Minibinder design review: pyridoxamine 5'-phosphate oxidase from Haloarculaceae

Target sequence: MKPLSDDVIATVLERNGVGVLAINGDNAPYQVPMCFGYVPDEDLFVLQMTGGETSDKKRHLQENQRVSVTVYEETEPGQRWRSVVVRGVLSECSYQDAERGFAALANNSQSVPNPISWADSPERTELTPYQLDITERGGREFDLR

Starting binder sequence: NEFEEIFGKVKTPKEAKELFQKLLKELREMKKNGADSEELDKFLKEIFYFYFLYFQSPLFYSI

This is the structural model for those sequences.
């Protein structure tokens, strides 16, 4: 298994749009799959998070904004795998700050079609844009060659 | 509102992605025409809210 260079880490983040967010929890770490956008030129990492007043995510983030995100891919099926972990500080941002990252997500995200019914429920769903200030990054590659 | 009606007519993920790309192009024109920060932020909030409704997995919604 080989460590990834920063350029390869950026490539993995750029072409993937789903990761696992890990937040400090009371008893065990809190982890949730989430969509993110990444723009290498700006080192811009953004996500939208659901969560109202009853969300454990919001409470844990208010207590500790330091988080990590894991991204995993099968780079070449059956042959090469890559994983990336980024760590940093997650904070709310404006939609203008997040624009390029969400545009990257929209162009690169794997679509899951759900064209119906969400309009009736999601009127009350709060979505908040967040930016991850990446302070540490690392990656690993496993290659059978 | 206008975005609710526009996205409500979208039947496939491909149509939603195409509409979203057109709305991003409109945003660029708004910037060229001198739209202020509040106007831009409101527009962005609406298009990304509806993109989330139509593209992102229910998995993220329930946790």
């Amino acid at each position: 298994m080989k460590p990834l260079s920063d350029d390869v880490i950026a490539t993995v983040l750029e072409r993937n749009g789903v990761g696992v967010l890990a937040i400090n929890g009371d008893n065990a770490p809190y982890q949730v799959p989430m969509c993110f956008g990444y723009v290498p030129d700006e080192d811009l990492f953004v996500l939208q998070m659901t969560g109202g007043e009853t969300s454990d995510k919001k409470r844990h983030l208010q207590e500790n904004q330091r988080v990590s995100v894991t991204v995993y891919e099968e780079t070449e099926p059956g042959q090469r795998w890559r994983s990336v972990v980024v760590r940093g500080v997650l904070s709310e941002c404006s939609y203008q700050d997040a624009e390029r990252g969400f545009a990257a997500l929209a162009n690169n995200s794997q679509s899951v079609p759900n064209p119906i019914s969400w309009a009736d429920s999601p009127e009350r769903t709060e979505l908040t844009p967040y930016q991850l200030d990446i302070t540490e990054r690392g990656g690993r590659e496993f290659d059978l060659r | 509102n206008e975005f609710e009606e526009i996205f409500g007519k979208v039947k496939t993920p491909k149509e939603a992605k195409e509409l979203f790309q057109k709305l991003l192009k409109e945003l660029r024109e708004m910037k060229k025409n001198g739209a202020d920060s509040e106007e831009l932020d409101k527009f962005l909030k609406e298009i990304f809210y509806f993109y989330f409704l139509y593209f992102q997995s229910p998995l993220f919604y329930s946790i």

All structures here, and all verdicts on whether a change strengthens, weakens or preserves binding, are computed rather than measured.

1. K31→R, in binder helix 2, is predicted to leave binding about the same. The starting binder, which is the first parent sequence, cannot be placed reliably on the target, so its contacts are unknown. In the candidate, R31 forms a salt bridge with target E99. Arginine suits this acidic neighbour, but lysine carries the same charge, which may be why the swap adds nothing evident. The change is not kept.

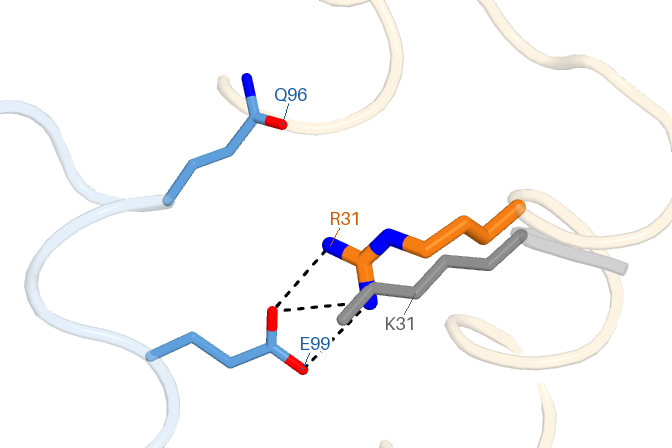
K31→R near target Q96 and E99, with the old side chain in gray, the new one in orange and target residues in blue. Only one of the repeated predictions is pictured each time, with dashes for its possible hydrogen bonds; the text follows the consensus of the predictions, so the two can differ.

2. K17→F + D41→H + K45→Y is predicted to impair binding. Three charged binder residues, one in helix 2 and two in helix 3, give way to ring-bearing side chains. This removes possible salt-bridge partners and adds bulk, but neither sequence docks convincingly, so contacts cannot explain the loss or assign it to one change. The parent sequence stays.

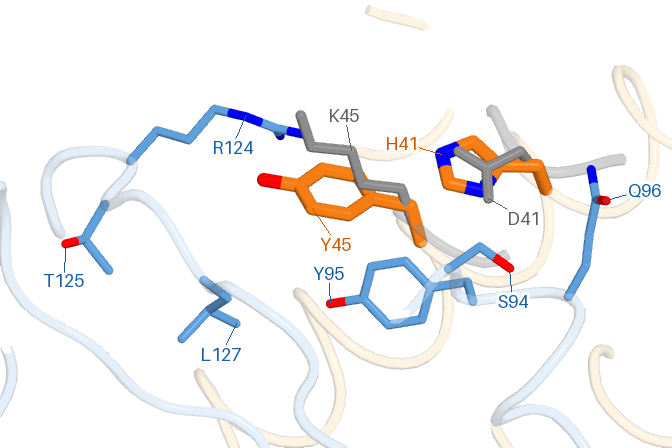
D41→H and K45→Y, with target S94, Y95, Q96, R124, T125 and L127.

3. I63→E, at the binder's C-terminus, leaves predicted affinity essentially level. The new glutamate makes no persistent contact with the target, which probably explains why trading a hydrophobic side chain for an acid matters so little here. I63 is retained.

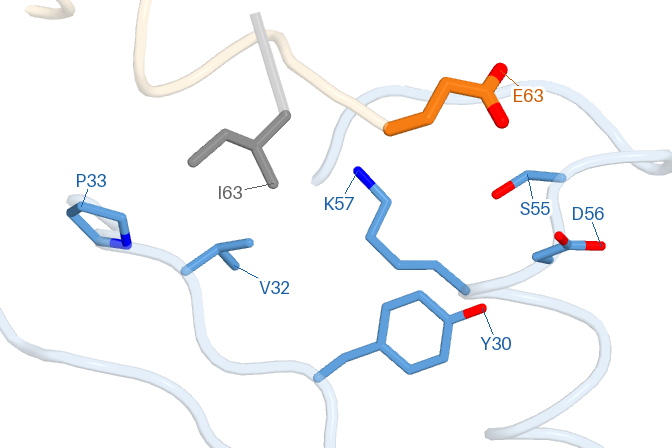
I63→E, with target Y30, V32, P33, S55, D56 and K57.

4. P13→T, in binder helix 2, is neutral in the calculation. T13 only grazes the target loop at S111, V112 and P113. Threonine offers a hydroxyl and a backbone NH that proline lacks, but neither finds a hydrogen-bond partner on the target. The change is set aside.

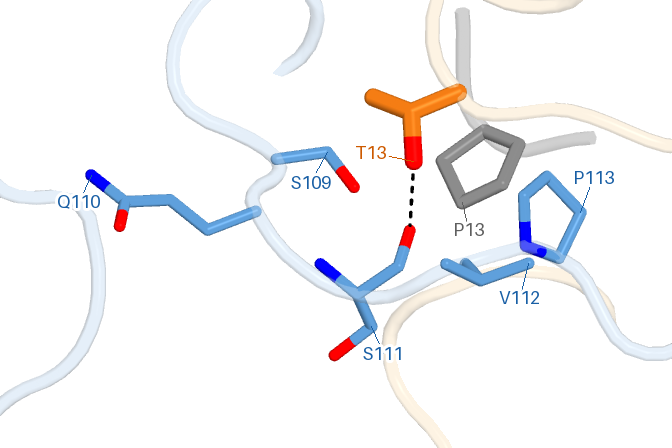
P13→T beside target S109 to P113, with the old binder superimposed on the new pose.

5. Y49→V, in binder helix 3, brings neither a predicted gain nor a loss. V49 rests against L127 on a target strand. Two aliphatic side chains are a reasonable match, but valine is short and has no polar group, and this small contact appears insufficient to improve the complex. The parent sequence is unchanged.

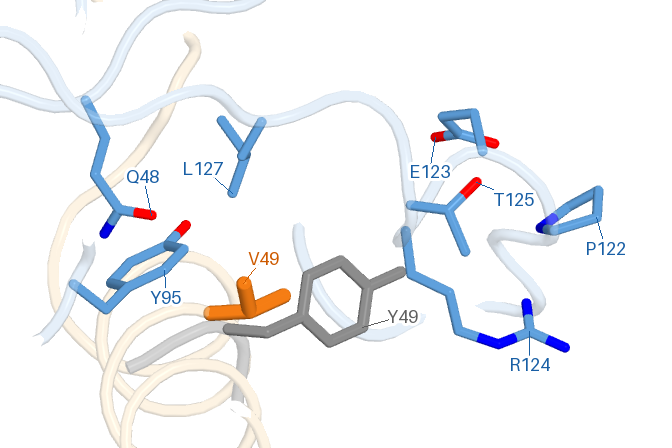
Y49→V, with target Q48, Y95, P122 to T125 and L127.

6. With D41→T + F48→I + L53→Y, predicted binding stays about where it was. Along binder helix 3, the candidate loses an acid, loses an aromatic ring at position 48 and acquires one at 53. Its placement is as uncertain as that of the parent sequence, so the tie says little about what these positions prefer. None of the changes is kept.

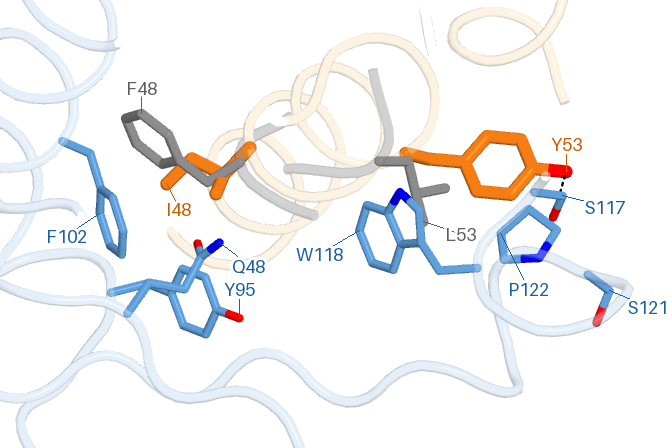
L53→Y and F48→I, with target Q48, Y95, F102, W118 and P122.

7. F48→Q + Y54→W is disfavored by the calculation. In binder helix 3, a hydrophobic ring becomes a polar amide and a phenol becomes a larger indole. Either could disturb packing, but there is no dependable binding geometry before or after against which to test that idea. Both changes are dropped.

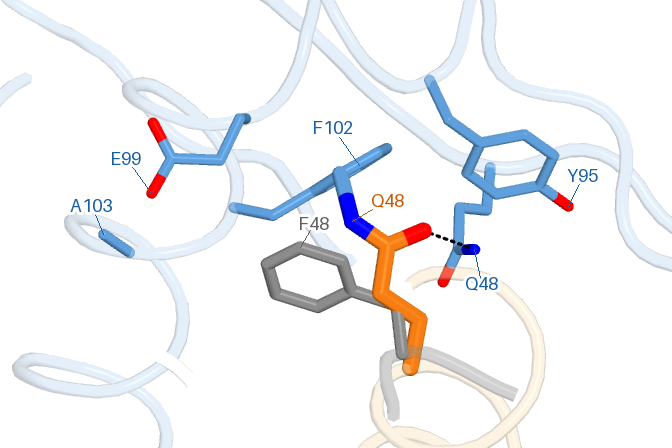
F48→Q, with target Q48, Y95, E99, F102 and A103.

8. Q56→V, in binder helix 3, has no appreciable effect on predicted affinity. V56 lies against C35 on a target strand. A small nonpolar side chain is compatible with cysteine, although the contact may be too modest to count, or may only offset the loss of glutamine's amide. Q56 stays in the parent sequence.

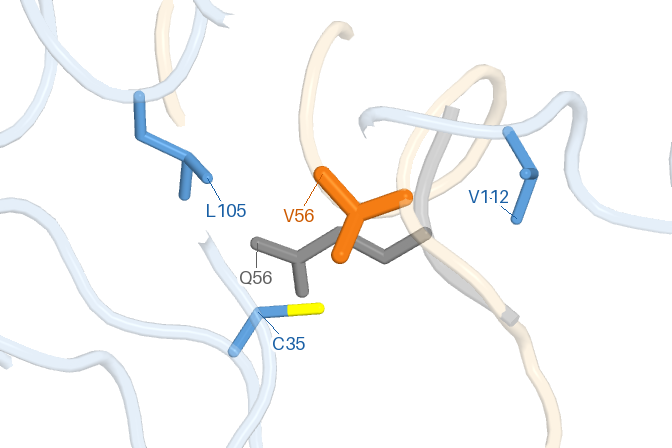
Q56→V, with target C35, L105 and V112.

9. S37→H + D41→M + F60→V gives a predicted loss. The early part of binder helix 3 gains larger side chains and loses a negative charge, while its far end loses an aromatic ring. The candidate has no well-defined position on the target, so the cause remains open. It is not carried forward.

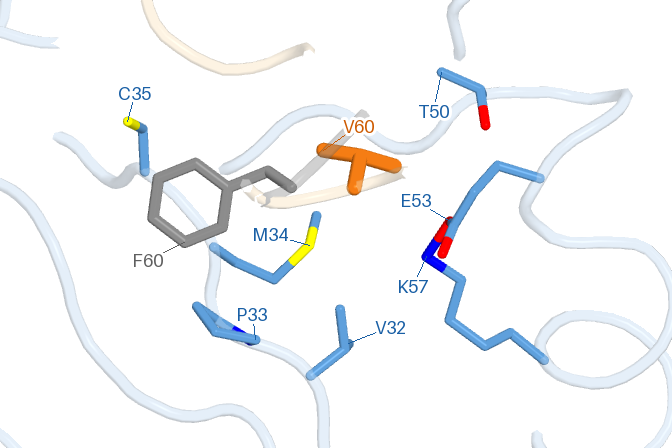
F60→V, with target V32 to C35, T50, E53 and K57.

10. K17→G + L44→R + Y61→L is predicted to bind about as well as the parent sequence. Glycine would tend to loosen binder helix 2, and arginine puts a charge in place of a hydrophobic side chain in helix 3. Since neither sequence settles into a reliable complex, the tie is weak evidence that these changes are harmless. None is adopted.

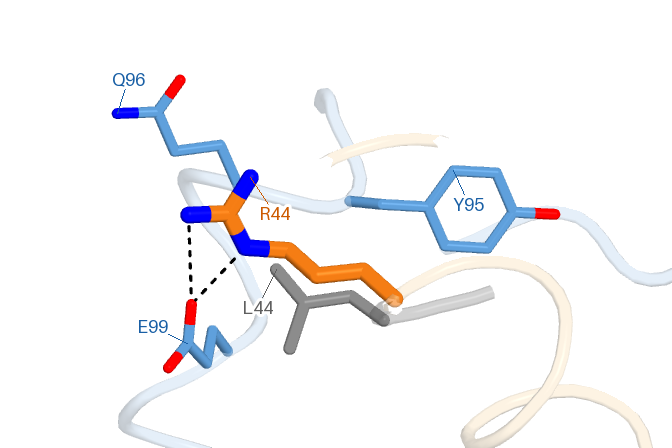
L44→R, with target Y95, Q96 and E99.

11. D41→L + Q56→N is predicted to destabilize the complex. Both changes lie in binder helix 3: leucine removes the side chain's ability to hydrogen-bond at position 41, and asparagine shortens the amide's reach at 56. No trustworthy contacts are available to show which matters, and the parent sequence stands.

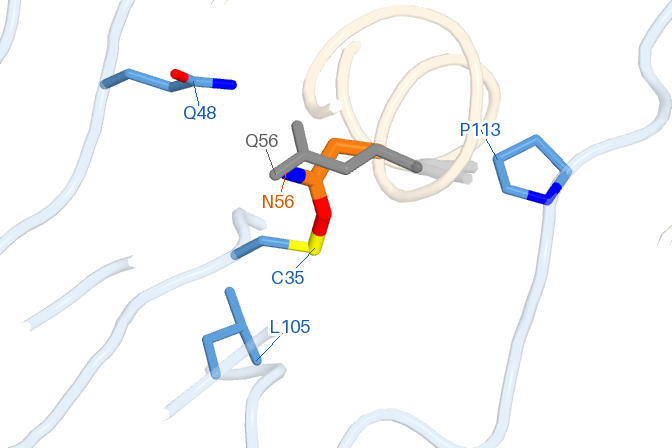
Q56→N, with target C35, Q48, L105 and P113.

12. Q56→L makes little difference to predicted binding. Unlike the valine of candidate 8, leucine does not yield a complex clear enough to interpret. Together, the two single changes suggest that making binder position 56 hydrophobic is not enough to help this parent sequence, which keeps its glutamine.

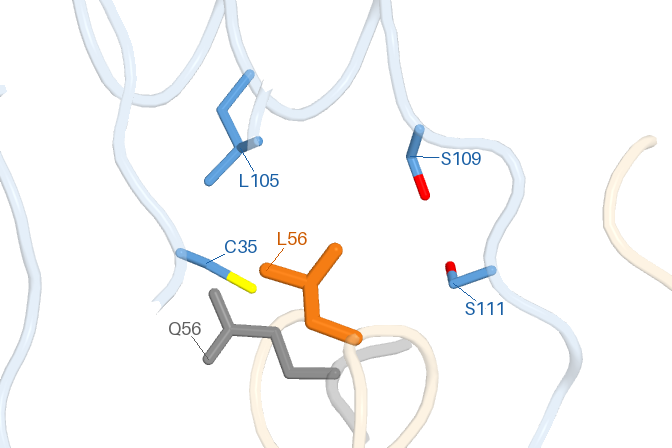
Q56→L, with target C35, L105, S109 and S111.

13. F55→N + P58→I leaves the computed stability of the complex roughly unchanged. Late in binder helix 3, an aromatic residue becomes polar and a proline gives way to a branched hydrophobic residue with a less constrained backbone. The docking remains unresolved, so contacts offer no explanation. Neither change is retained.

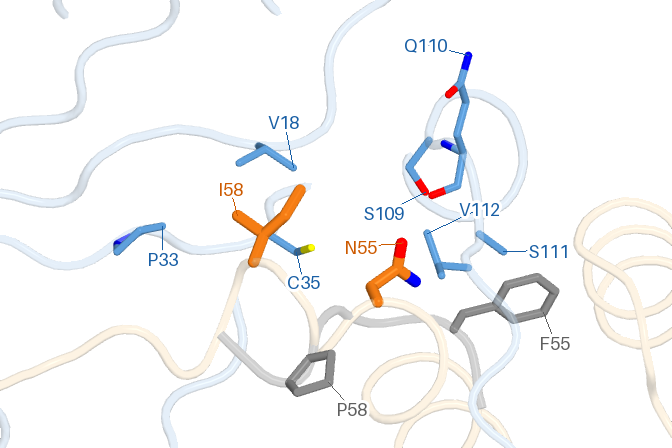
F55→N and P58→I, with target V18, P33, C35 and S109 to V112.

14. Y49→K + L53→I is predicted to improve binding. Where the parent sequence has no settled placement, this candidate docks with both new helix 3 residues engaged. Binder K49 hydrogen-bonds to the backbone of target P122, E123 and T125 and lies against target L127. Lysine suits such a site because its amine can donate to several carbonyl oxygens while its aliphatic stem covers a nonpolar neighbour. One turn along, binder I53 nestles among target W118, A119, P122 and T125, and its backbone hydrogen-bonds to W118. The valine of candidate 5 also reaches target L127, without a predicted gain, which hints that the amine, the isoleucine or both supply what it lacks. Neither change is tested alone, so they share the credit. This candidate becomes the parent sequence.

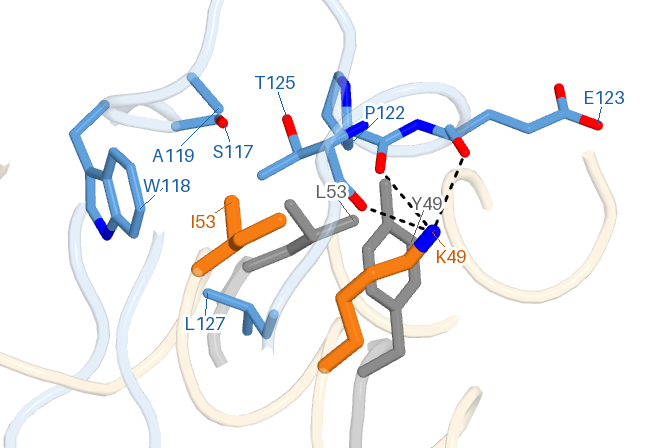
L53→I and Y49→K, with target W118, A119, P122, E123, T125 and L127.

15. With F52→Y + P58→S, predicted affinity falls. In the parent sequence, F52 of helix 3 fits among target C35, Q48, W118 and L127, whereas binder P58 merely brushes target N114. The candidate can no longer be placed reliably. A plausible reading is that the largely nonpolar site around binder F52 has no room or partner for a hydroxyl, though replacing proline could also alter the backbone. Both changes are discarded.

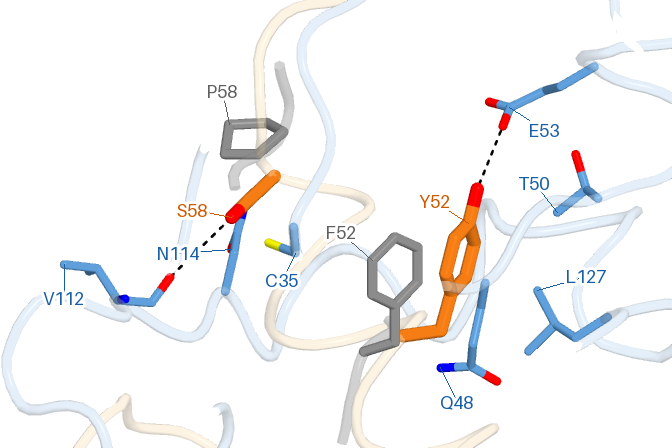
F52→Y and P58→S, with target C35, Q48, V112, N114 and L127.

16. K49→Q + Q56→N, both in binder helix 3, is predicted to impair binding. Beforehand, binder K49 bonds to the backbone of target P122, E123 and T125, and binder Q56 touches target C35; afterwards the binding mode is uncertain. Glutamine is shorter than lysine and uncharged, so it may be unable to hold the same carbonyls. However, Q56→N also features in the predicted loss of candidate 11 and could contribute to both. The parent sequence is kept.

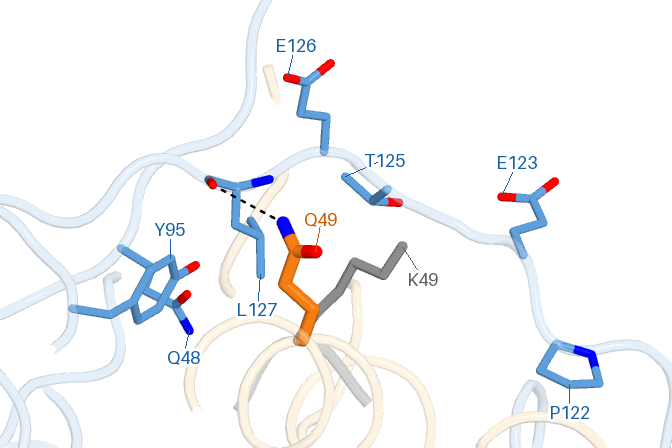
K49→Q, with target Q48, Y95, P122, E123 and T125 to L127.

17. N1→D + F48→M + Y51→T is disfavored by the calculation. In helix 3 of the parent sequence, F48 sits against target Y95, E99 and F102, and its backbone hydrogen-bonds to target Q48. Binder Y51 covers target A106 and hydrogen-bonds to that residue's backbone and to target S111. At the binder's N-terminus, N1 touches target E123. The candidate loses this defined arrangement. Methionine and threonine probably cannot replace the broad faces of two rings, and aspartate could be repelled by target E123, but the effects cannot be separated. All three changes are dropped.

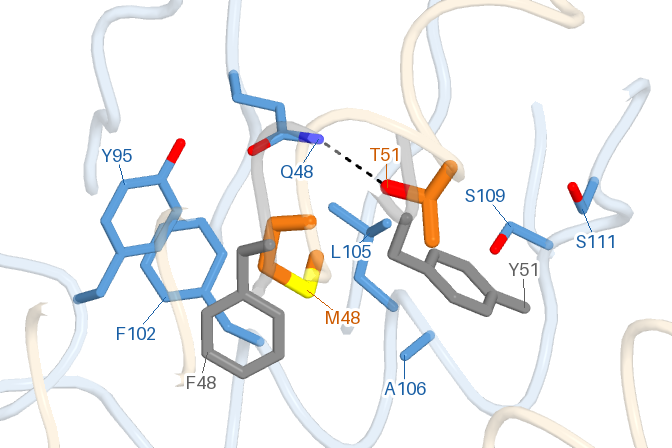
F48→M and Y51→T, with target Q48, Y95, F102, A106 and S111.

18. D41→E, in binder helix 3, produces a large predicted gain. Binder D41 hydrogen-bonds only to the backbone of target Y95. E41 keeps that bond, adds bonds to both the backbone and side chain of target Q96, and lies against target S94 and Y95. These residues mark the start of a target helix, where exposed backbone NH groups welcome a carboxylate. The charge is unchanged, so the benefit probably comes from the extra methylene letting the acid cap that helix more fully. Further along the interface, the backbones of binder I53 and Y54 gain hydrogen bonds to target N114, suggesting that the whole helix seats better. The change joins the parent sequence.

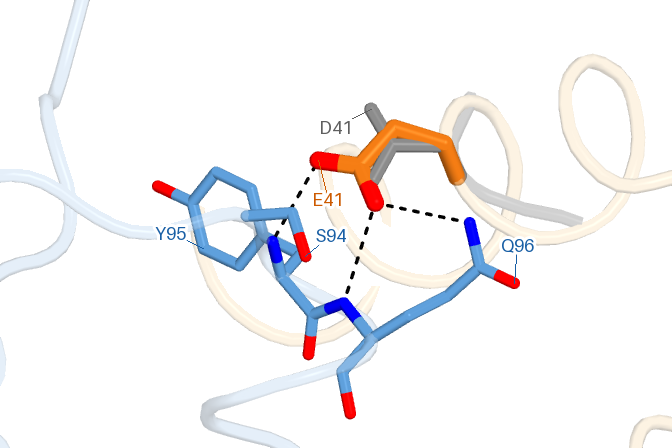
D41→E, with target S94, Y95 and Q96.

19. N1→S + P13→G + F60→L is predicted to stabilize the complex. Binder S1 keeps the contact that N1 makes with target E123 and adds a hydrogen bond, as suits a small donor beside a carboxylate. The other changes reduce contact. In binder helix 2, P13 rests on target P113, whereas G13 only skims target S111 to P113. In helix 3, F60 lies against target V18, P33 and C35, whereas L60 just reaches P33. Elsewhere, binder K17 gains a hydrogen bond to the backbone of target S109, and binder F50 meets target E123. Against this, binder E46 comes near the like charge of target E123, binder Q56 loses its backbone bond to target N114, and binder P58 parts from target W118. The smaller side chains may permit a useful shift of the binder, but no single change can be credited. All three are kept.

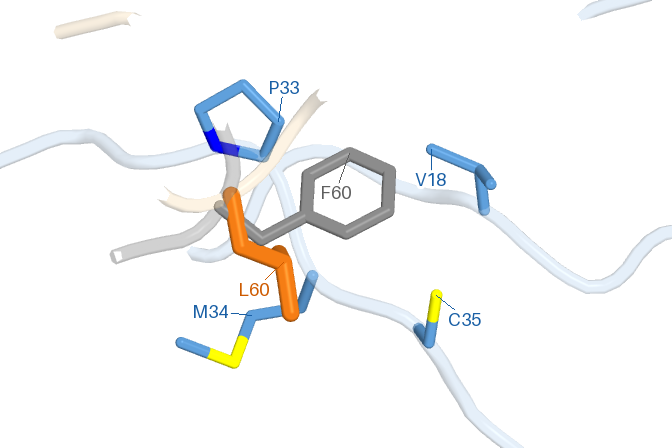
F60→L, with target V18, P33, M34 and C35.

The best design overall is candidate 19, which carries N1→S + P13→G + D41→E + Y49→K + L53→I + F60→L. Its predicted binding is far better than that of the starting binder, and its interface is modelled with confidence.

Final binder sequence: SEFEEIFGKVKTGKEAKELFQKLLKELREMKKNGADSEELEKFLKEIFKFYFIYFQSPLLYSI

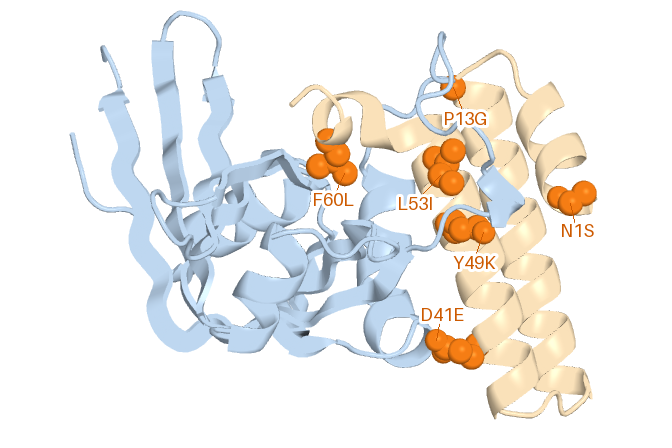
The whole final complex, with the target in pale blue, the binder in pale orange and side chains that differ from the start as orange spheres.

The predictions favor a binder whose helix 3 grips the target's backbone with two long, charged side chains. At binder position 41 they favor glutamate, reaching the start of the helix at target Y95 and Q96; this is the only gain traced to a single change. At position 49 they favor lysine, facing the carbonyls of target P122, E123 and T125, together with isoleucine at 53 against target W118 and P122.

Around these anchors, the modelled interface rests on aromatic rings: binder F48 against target Y95 and F102, binder Y51 at target A106 and S111, and binder F52 among target C35, W118 and L127. Polar contacts complete it, including salt bridges from binder K31 and K45 to target E99 and E126 respectively, and a hydrogen bond from binder S1 to target E123. Smaller residues at binder positions 1, 13 and 60 are favored as a set.

The calculations argue against shortening and neutralizing binder K49, removing the rings at 48 and 51, or adding a hydroxyl at 52, although each warning comes from combined changes. No candidate that removes the acid at binder position 41 shows a predicted gain. Nor do hydrophobic replacements at 56 or single changes at 31 and 63, though these are tested only on the poorly docked starting binder.